Engineer: A phenylalanine sits in a loop at the very tail of our target, an antitoxin Xre/MbcA/ParS-like toxin-binding domain-containing protein.

The target sequence: MADHTTSTRSDKGQGGFLAEVFSPSGDIQLDRFTQLLRVTKTDLAFSIGLSREAISKSARFNAPATQARLRETAEILNRILPWCGSVPQAFSWFRSQPIPAFGGITSEDLVRSGRIADLKDYLAGLAAGGFA

The starting nanobody: AVQLQASGGGFVQPGGSLRLSCAASGFTNEPLRMGWFRQAPGKEREFVSAIILIFGATYYADSVKGRFTISRDNSKNTVYLQMNSLRAEDTATYYCAAEATGVRTRRRSVYWGQGTQVTVSS

The predicted pose of the binder on its target:
Amino acid sequence: MADHTTSTRSDKGQGGFLAEVFSPSGDIQLDRFTQLLRVTKTDLAFSIGLSREAISKSARFNAPATQARLRETAEILNRILPWCGSVPQAFSWFRSQPIPAFGGITSEDLVRSGRIADLKDYLAGLAAGGFA
Amino acid sequence: AVQLQASGGGFVQPGGSLRLSCAASGFTNEPLRMGWFRQAPGKEREFVSAIILIFGATYYADSVKGRFTISRDNSKNTVYLQMNSLRAEDTATYYCAAEATGVRTRRRSVYWGQGTQVTVSS
């Protein structure tokens, strides 16, 4: 496709996906997040290595570690969204695309095994690139 | 050993087309990105185009947008540069490059091919 249309949604609305996931105060809107991903809260918790209690109990949900994981996940999806085309496609990539640089495991595997920092570094390197 | 084999260069009249190929071998893992640079005699090497392999996302220098298209072979570590509407200023040696983790080291490095000559002249 050589034809570049100016009709964009996620790119021109960089506050689009993240603005829908975070309240103006910066809190995660979990119902909206799962709705955009087209998954249940339990499925999202599993994919990012959180217990069901971490997303369902008020004290656990508000814990800094739980909020950080949710924020990091939303930021990862936002970063790859321009390369994937839609939020569900970005989450599908996250869950299902083997990454050869990590021996063929997925982003989901990295996050669940405590390696979200490695995933973030990998994606940052793709965005920054040594070519440009 | 890592190798990048560029081919497809040649002589072409202004307005003509060429397709460059770059086959990558010897990498432990698929390269993170592959792309093309070019260098005319007496000038600095300049970026032309790149593709992020795992996503298929493409990038182009402003001077070639709309005329050049980078793509990859789905079954191989091979990328192509389709060059249309060629101009005299496109004359250069075109180098294929790949960014990947080194074979002995785990650091990211850029690997270069030998280059292929493109000459646009009437």

How do they meet?

Analyst: That residue is target Phe131, numbering sequentially along each chain rather than by an antibody scheme. The binder's framework and all three CDR loops touch it, while CDR2 also reaches target Trp83 and Trp93. Every structure and outcome here is computed, and none is measured.

Engineer: The first round edits the binder with Gly35→Phe, Ile52→Val, Phe55→Met and Glu99→His. On the target, Gly35 grazes Phe131, Ile52 touches Trp83, Phe55 nestles among Ile80, Trp83, Cys84, Trp93 and Leu126, and Glu99 hydrogen-bonds to Gly130's backbone.

Analyst: The variant is predicted to bind more weakly, so the start remains the working design. No reliable pose emerges to explain why.

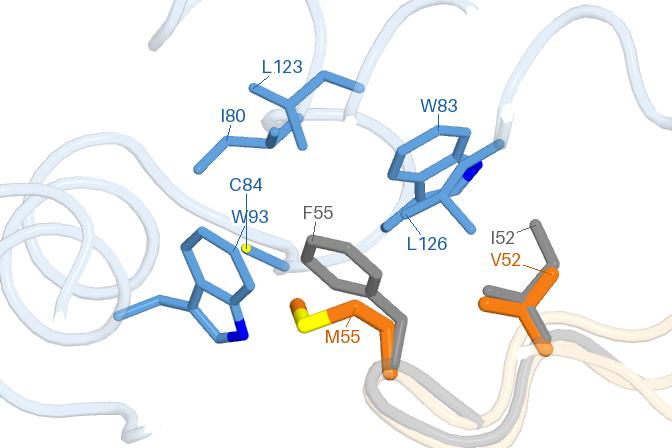
Phe55→Met and Ile52→Val overlaid on the earlier pose near target Trp83 and Trp93, with old side chains gray, new ones orange and target residues blue. In every panel, a dashed line is a polar contact in that particular model; a bond that most other predictions lack is treated as absent in the text.

Engineer: What about Asn29→Trp, Leu32→Val, Gly35→Leu and Ile54→Thr? Asn29 touches target Pro100, Leu32 meets target Tyr122 and Leu126, and Ile54 lies against target Trp93, Gln97 and Ile99.

Analyst: A predicted loss, with the binder's placement uncertain. Both rounds enlarge Gly35, which may crowd target Phe131.

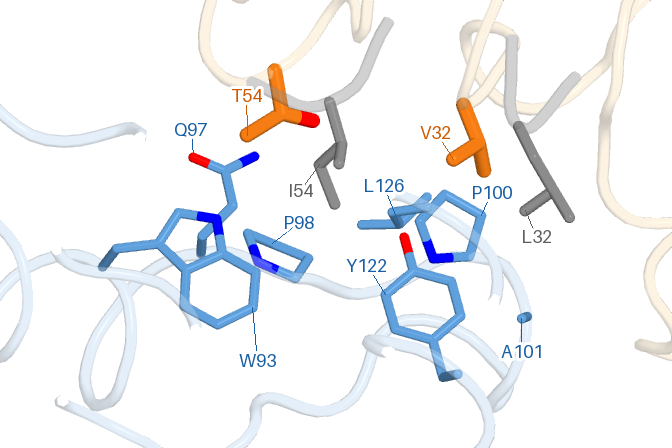
Ile54→Thr and Leu32→Val near target Trp93, Tyr122 and Leu126.

Engineer: And Leu32→Asp, Glu99→Gln and Thr101→Val? Leu32 and Glu99 have the contacts just described, while Thr101 has no steady partner.

Analyst: This is predicted to bind more tightly and becomes the working design. Asp32 touches target Leu126, Gln99 meets target Gly129 and Phe131 without the backbone bond, and Val101 remains unengaged. These contacts don't explain the gain.

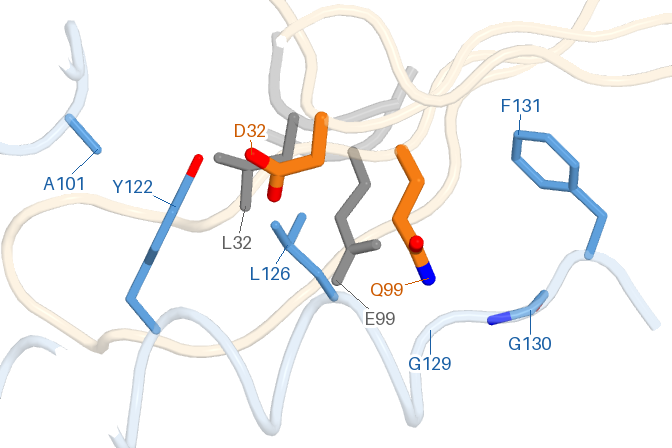
Glu99→Gln and Leu32→Asp near target Leu126, Gly129 and Phe131.

Engineer: Next come Gly35→Val, beside target Phe131, Phe55→Met, at the target's tryptophans, and Arg108→Phe. Arg108 hydrogen-bonds to the backbone of target Gly125.

Analyst: They are predicted to be very damaging, leaving no dependable pose. Crowding at 35 or losing the ring at 55 could be responsible.

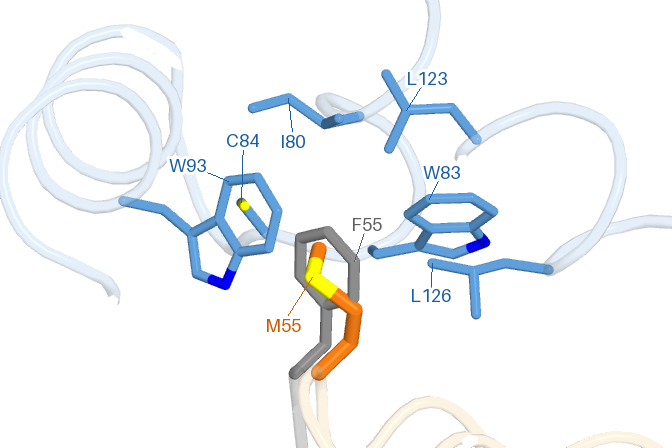
Phe55→Met among target Ile80, Trp83, Cys84 and Trp93.

Engineer: How about Asp32→Leu, Ala50→Arg, Phe55→Ile and Ala57→Tyr? The originals touch the target's Leu126, Phe131, tryptophan patch and Trp83, respectively.

Analyst: That is expected to be a much weaker binder, and it cannot be placed reliably. A long, charged arginine may fit poorly against target Phe131, though any of the edits could contribute.

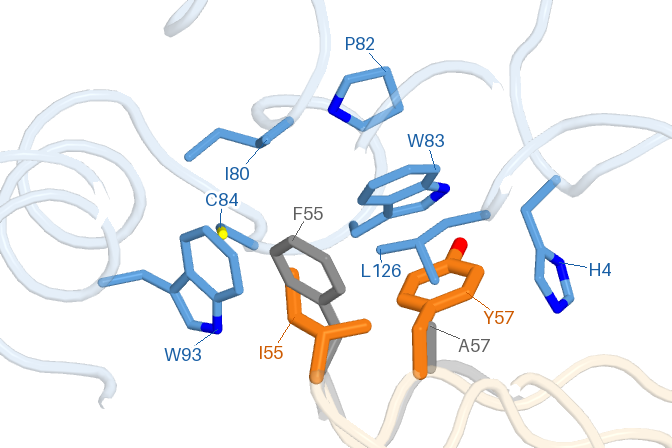
Phe55→Ile and Ala57→Tyr near target Trp83 and Trp93.

Engineer: Consider Asn29→Tyr, Ala57→Val, Arg106→Gly and Arg108→Pro. On the target, Asn29 meets Pro100, Ala57 meets Trp83, Arg106 brushes Asp118 and Asp121, and Arg108 bonds to Gly125.

Analyst: A predicted gain, and all four carry forward. Tyr29 covers target Pro100 and Ala101, Val57 keeps target Trp83, Gly106 makes only glancing contact, and Pro108 rests on target Gly129. Target Tyr122 now hydrogen-bonds with binder Asp32 and touches binder Val101, suggesting that the loops seat more snugly.

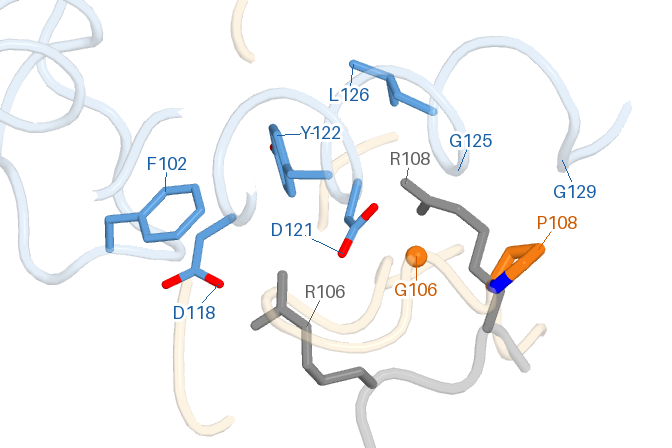
Arg108→Pro and Arg106→Gly near target Asp121, Gly125 and Gly129.

Engineer: Then Ala97→Glu, Val103→Tyr, Arg104→Gly and Pro108→Lys? On the target, Ala97 touches Phe131, Val103 covers Ala101 and Phe102, Arg104 skims Asp118 and Asp121, and Pro108 meets Gly129.

Analyst: The predicted loss is large. Glu97 leaves target Phe131, Tyr103 keeps only target Phe102, and binder Arg33 loses its bonds to the target backbone, although Lys108 gains one to target Ala128. Placing a charge against the phenylalanine ring is plausibly costly.

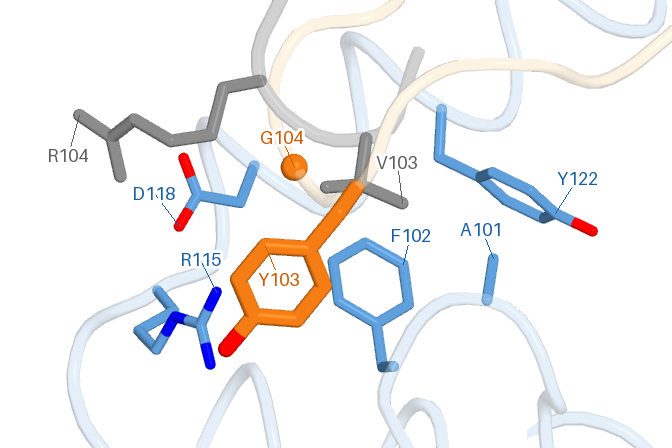
Val103→Tyr and Arg104→Gly near target Ala101, Phe102 and Asp118.

Engineer: What of Glu30→Met, Tyr59→Leu and Ala98→Phe? The old residues touch target Pro100, Ala132 and, faintly, Phe131, in that order.

Analyst: Together they are predicted to be harmful. Met30 and Phe98 keep those contacts, but Leu59 and the binder's unchanged Tyr29 lose theirs. That may outweigh a new backbone bond from Ile54 to target Trp93.

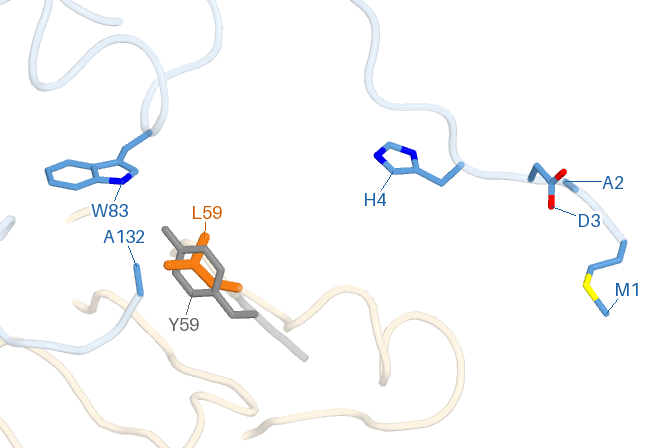
Tyr59→Leu near target His4, Trp83 and Ala132.

Engineer: Take Asp32→Leu, Val57→Leu and Thr58→Lys. Asp32 bonds to target Tyr122, Val57 touches target Trp83, and Thr58 has no lasting contact.

Analyst: The result is predicted to bind far more weakly, with no settled pose. Leucine's side chain cannot hydrogen-bond to that tyrosine, which is one possible cause.

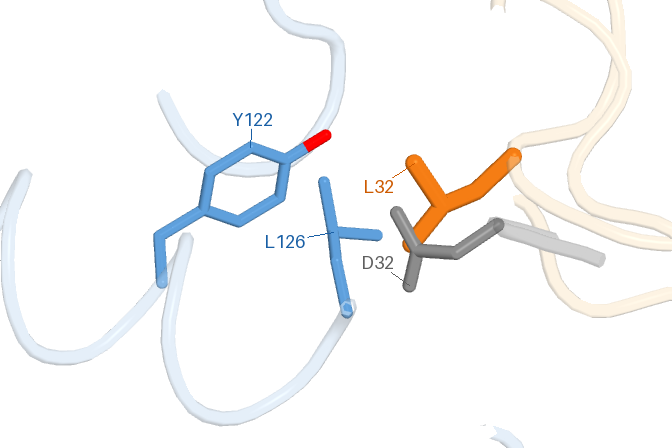
Asp32→Leu beside target Tyr122 and Leu126.

Engineer: And Tyr29→Gly, Phe55→Leu, Thr58→Pro and Val103→Thr? Tyr29 and Val103 cover the target loop from Pro100 to Phe102, Phe55 occupies the tryptophan patch, and Thr58 is free.

Analyst: This is expected to be a weaker binder. Thr103 keeps its partners and Pro58 has none, but Gly29 loses contact and Leu55 reaches only target Trp83 and Trp93. The smaller residues probably bury less nonpolar surface.

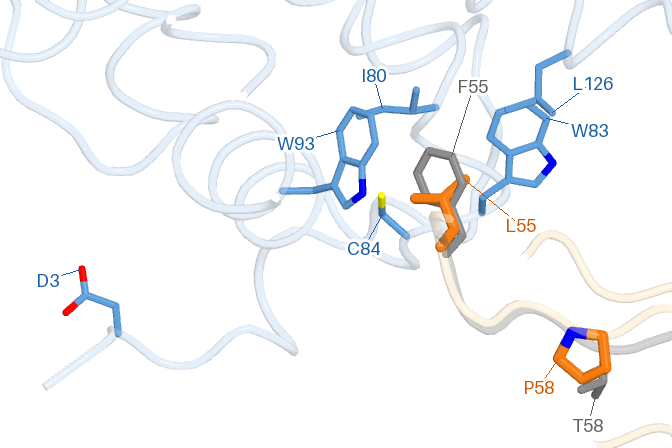
Phe55→Leu and Thr58→Pro with target Ile80, Trp83 and Trp93.

Engineer: What happens with Tyr29→Phe, Asp32→Leu, Gln99→Glu and Val101→Thr? On the target, Tyr29 covers Pro100 and Ala101, Asp32 bonds to Tyr122, Gln99 meets Phe131, and Val101 touches Tyr122, Gly125 and Leu126.

Analyst: A large predicted loss, without a trustworthy pose. Changing two partners of target Tyr122 together may undo the fit along that helix.

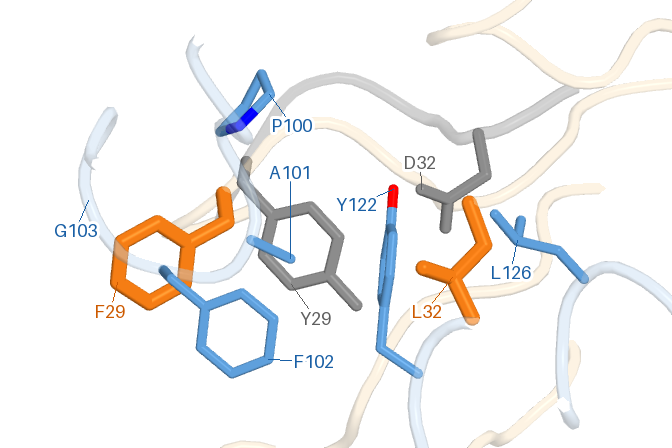
Tyr29→Phe and Asp32→Leu near target Pro100, Ala101 and Tyr122.

Engineer: Now Arg33→Ala, Gln99→Glu, Ala100→Arg and Ser109→Thr. Arg33 bonds to the target backbone at Leu126 and Phe131, Gln99 touches target Phe131, and the others lack steady partners.

Analyst: The set is predicted to be advantageous and joins the working design. Ala33 and Glu99 touch target Phe131, while Arg100 and Thr109 stay unengaged. The pose shifts, and Ile54 gains a backbone bond to target Trp93 and contact with target Tyr122. Perhaps the smaller residue at 33 permits this, repaying the lost bonds, but no edit is isolated.

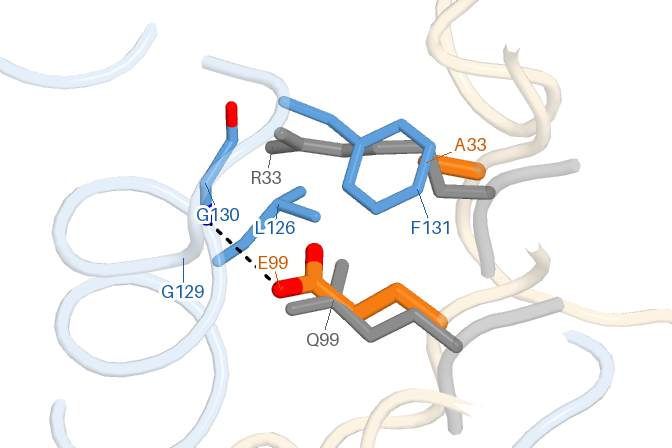
Gln99→Glu and Arg33→Ala near target Leu126 and Phe131.

Engineer: How do Tyr29→Gln, Asp32→Gly, Gly35→Arg and Ala98→Ser fare? Tyr29 covers target Pro100 and Ala101, Asp32 bonds to target Tyr122, and the other two graze target Phe131.

Analyst: They are predicted to be severely harmful, and the pose is unresolved. Losing Asp32 and filling the space at 35 are both suspects.

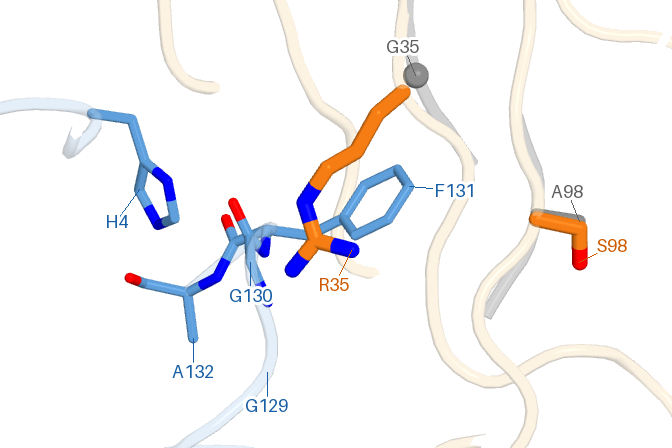
Gly35→Arg and Ala98→Ser overlaid on the earlier pose near target Phe131 and Ala132.

Engineer: What about Ile52→Trp, Ile54→Leu, Val103→Trp and Arg104→Tyr? On the target, Ile52 touches Leu126, Phe131 and Ala132, Ile54 meets Trp93, Tyr122 and Leu126, Val103 covers Ala101 and Phe102, and Arg104 sits near the like-charged Arg115.

Analyst: Binding is predicted to weaken. Tyr104 removes the charge pairing but finds no partner. The pose shifts, Trp52 leaves the target's tail for Trp83, and binder Tyr59 loses contacts, although Leu54 keeps the backbone bond. The new tryptophans may be too bulky.

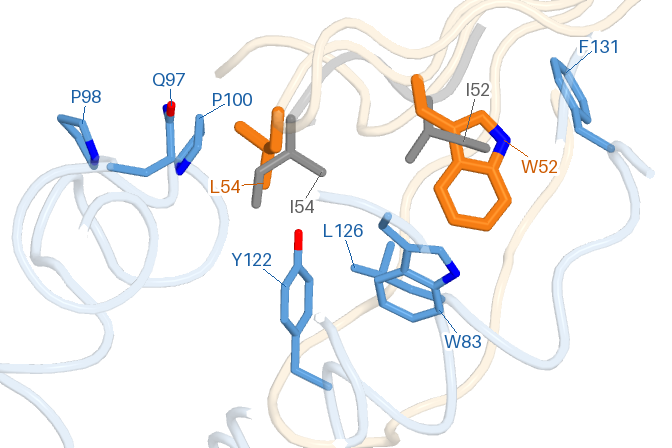
Ile54→Leu and Ile52→Trp near target Trp83, Tyr122 and Phe131.

Engineer: And Tyr59→Asn, Glu99→Gln, Val103→Leu and Gly106→Ser? On the target, Tyr59 bonds to Trp83, Glu99 touches Phe131, Val103 meets Ala101 and Phe102, and Gly106 skims the helix around Asp121.

Analyst: These are predicted to be tolerated, with essentially no change, so the working design stands. Asn59 bonds instead to target Phe131's backbone, Gln99 adds target Gly129, Leu103 keeps its partners, and Ser106 rests on target Asp121. The exchanges seem to balance.

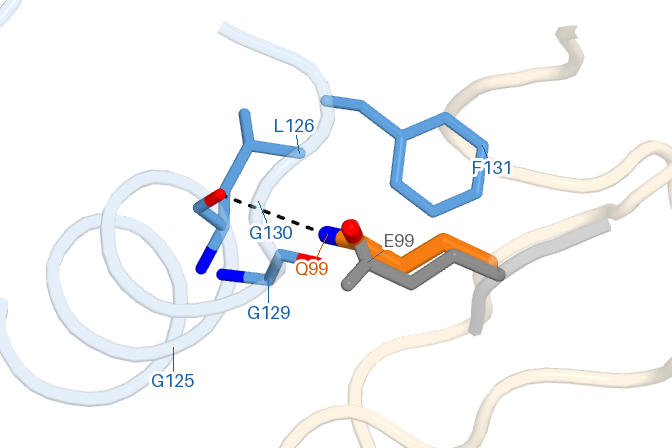
Glu99→Gln near target Gly129, Gly130 and Phe131.

Engineer: Consider Glu30→Asp, Asp32→Ser, Ala33→Asp and Glu99→His. Glu30 touches target Pro100, Asp32 bonds to target Tyr122, and the others meet target Phe131.

Analyst: A much weaker binder is expected. Ser32 only brushes the tyrosine, the pose moves, and the bonds to target Trp83 and Trp93 disappear. Serine may be too short, and Asp33 puts a charge against target Phe131, probably unfavorably.

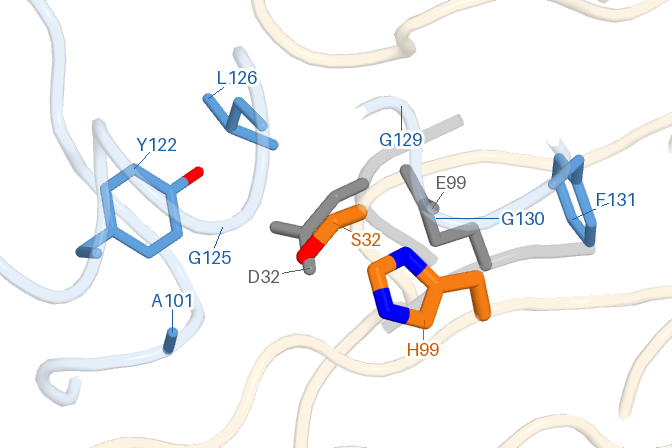
Glu99→His and Asp32→Ser near target Tyr122 and Phe131.

Engineer: Then Ala33→Val, Phe55→Val and Val57→Asp? The originals touch the target's Phe131, tryptophan patch and Trp83, respectively.

Analyst: That is predicted to be highly damaging. Val33 keeps its contact, but Val55 misses target Ile80, Cys84 and Leu126, Asp57 sets a charge against target Trp83, and binder Ile54 loses its backbone bond. Poorer nonpolar packing is the likely cost.

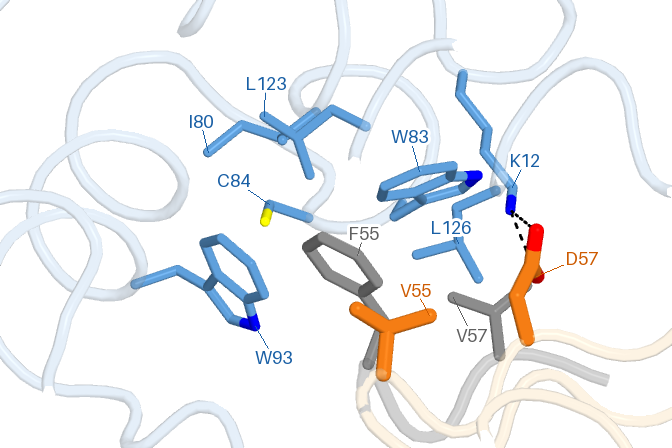
Phe55→Val and Val57→Asp near target Ile80, Trp83 and Trp93.

Engineer: What of Asp32→Tyr, Ala33→Val and Gly35→Phe? Asp32 bonds to target Tyr122, while Ala33 touches target Phe131 and Gly35 grazes it.

Analyst: This is predicted to bind far more weakly, with no credible pose. All three residues grow, so crowding is plausible.

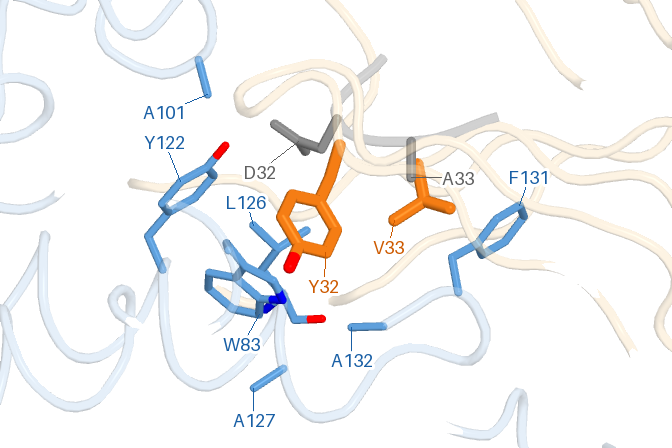
Asp32→Tyr and Ala33→Val overlaid on the earlier pose near target Tyr122, Leu126 and Phe131.

Engineer: Which design comes out best overall?

Analyst: The working design from round twelve, which is predicted to bind far more tightly than the start, with moderate confidence in its interface. It carries Asn29→Tyr, Leu32→Asp, Arg33→Ala, Ala57→Val, Ala100→Arg, Thr101→Val, Arg106→Gly, Arg108→Pro and Ser109→Thr, with position 99 back to glutamate.

Its sequence: AVQLQASGGGFVQPGGSLRLSCAASGFTYEPDAMGWFRQAPGKEREFVSAIILIFGVTYYADSVKGRFTISRDNSKNTVYLQMNSLRAEDTATYYCAAERVGVRTGRPTVYWGQGTQVTVSS

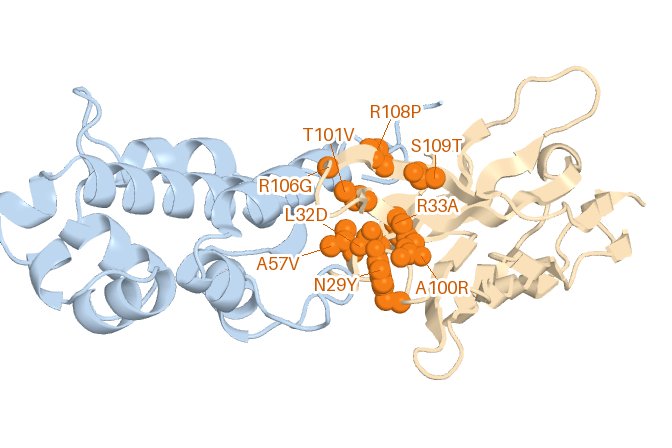
The whole final complex, with the target pale blue, the binder pale orange and side chains that differ from the start as orange spheres.

Engineer: So what does this target want from a binder?

Analyst: Because the edits come in groups, each preference is an inference. The predictions favor aromatic Phe55 against the target's Trp83 and Trp93 patch, supported by nonpolar Ile54 and Val57. At target Tyr122, they favor a hydrogen bond from Asp32, with Val101 alongside. The target's loop from Pro100 to Phe102 suits Tyr29 and a modest aliphatic residue at binder position 103.

Around target Phe131, they favor room and nonpolar surface, supplied by the binder's small Ala33, Gly35, Ala50 and Ala97 together with Phe37, Ile52 and Val110. Binder position 99 accepts glutamate or glutamine, and 59 seems to suit a side chain that can hydrogen-bond. The changes to avoid, since each appears only in predicted losses, are enlarging Gly35, replacing Asp32, removing the ring at 55, and placing an acid at 33, 57 or 97.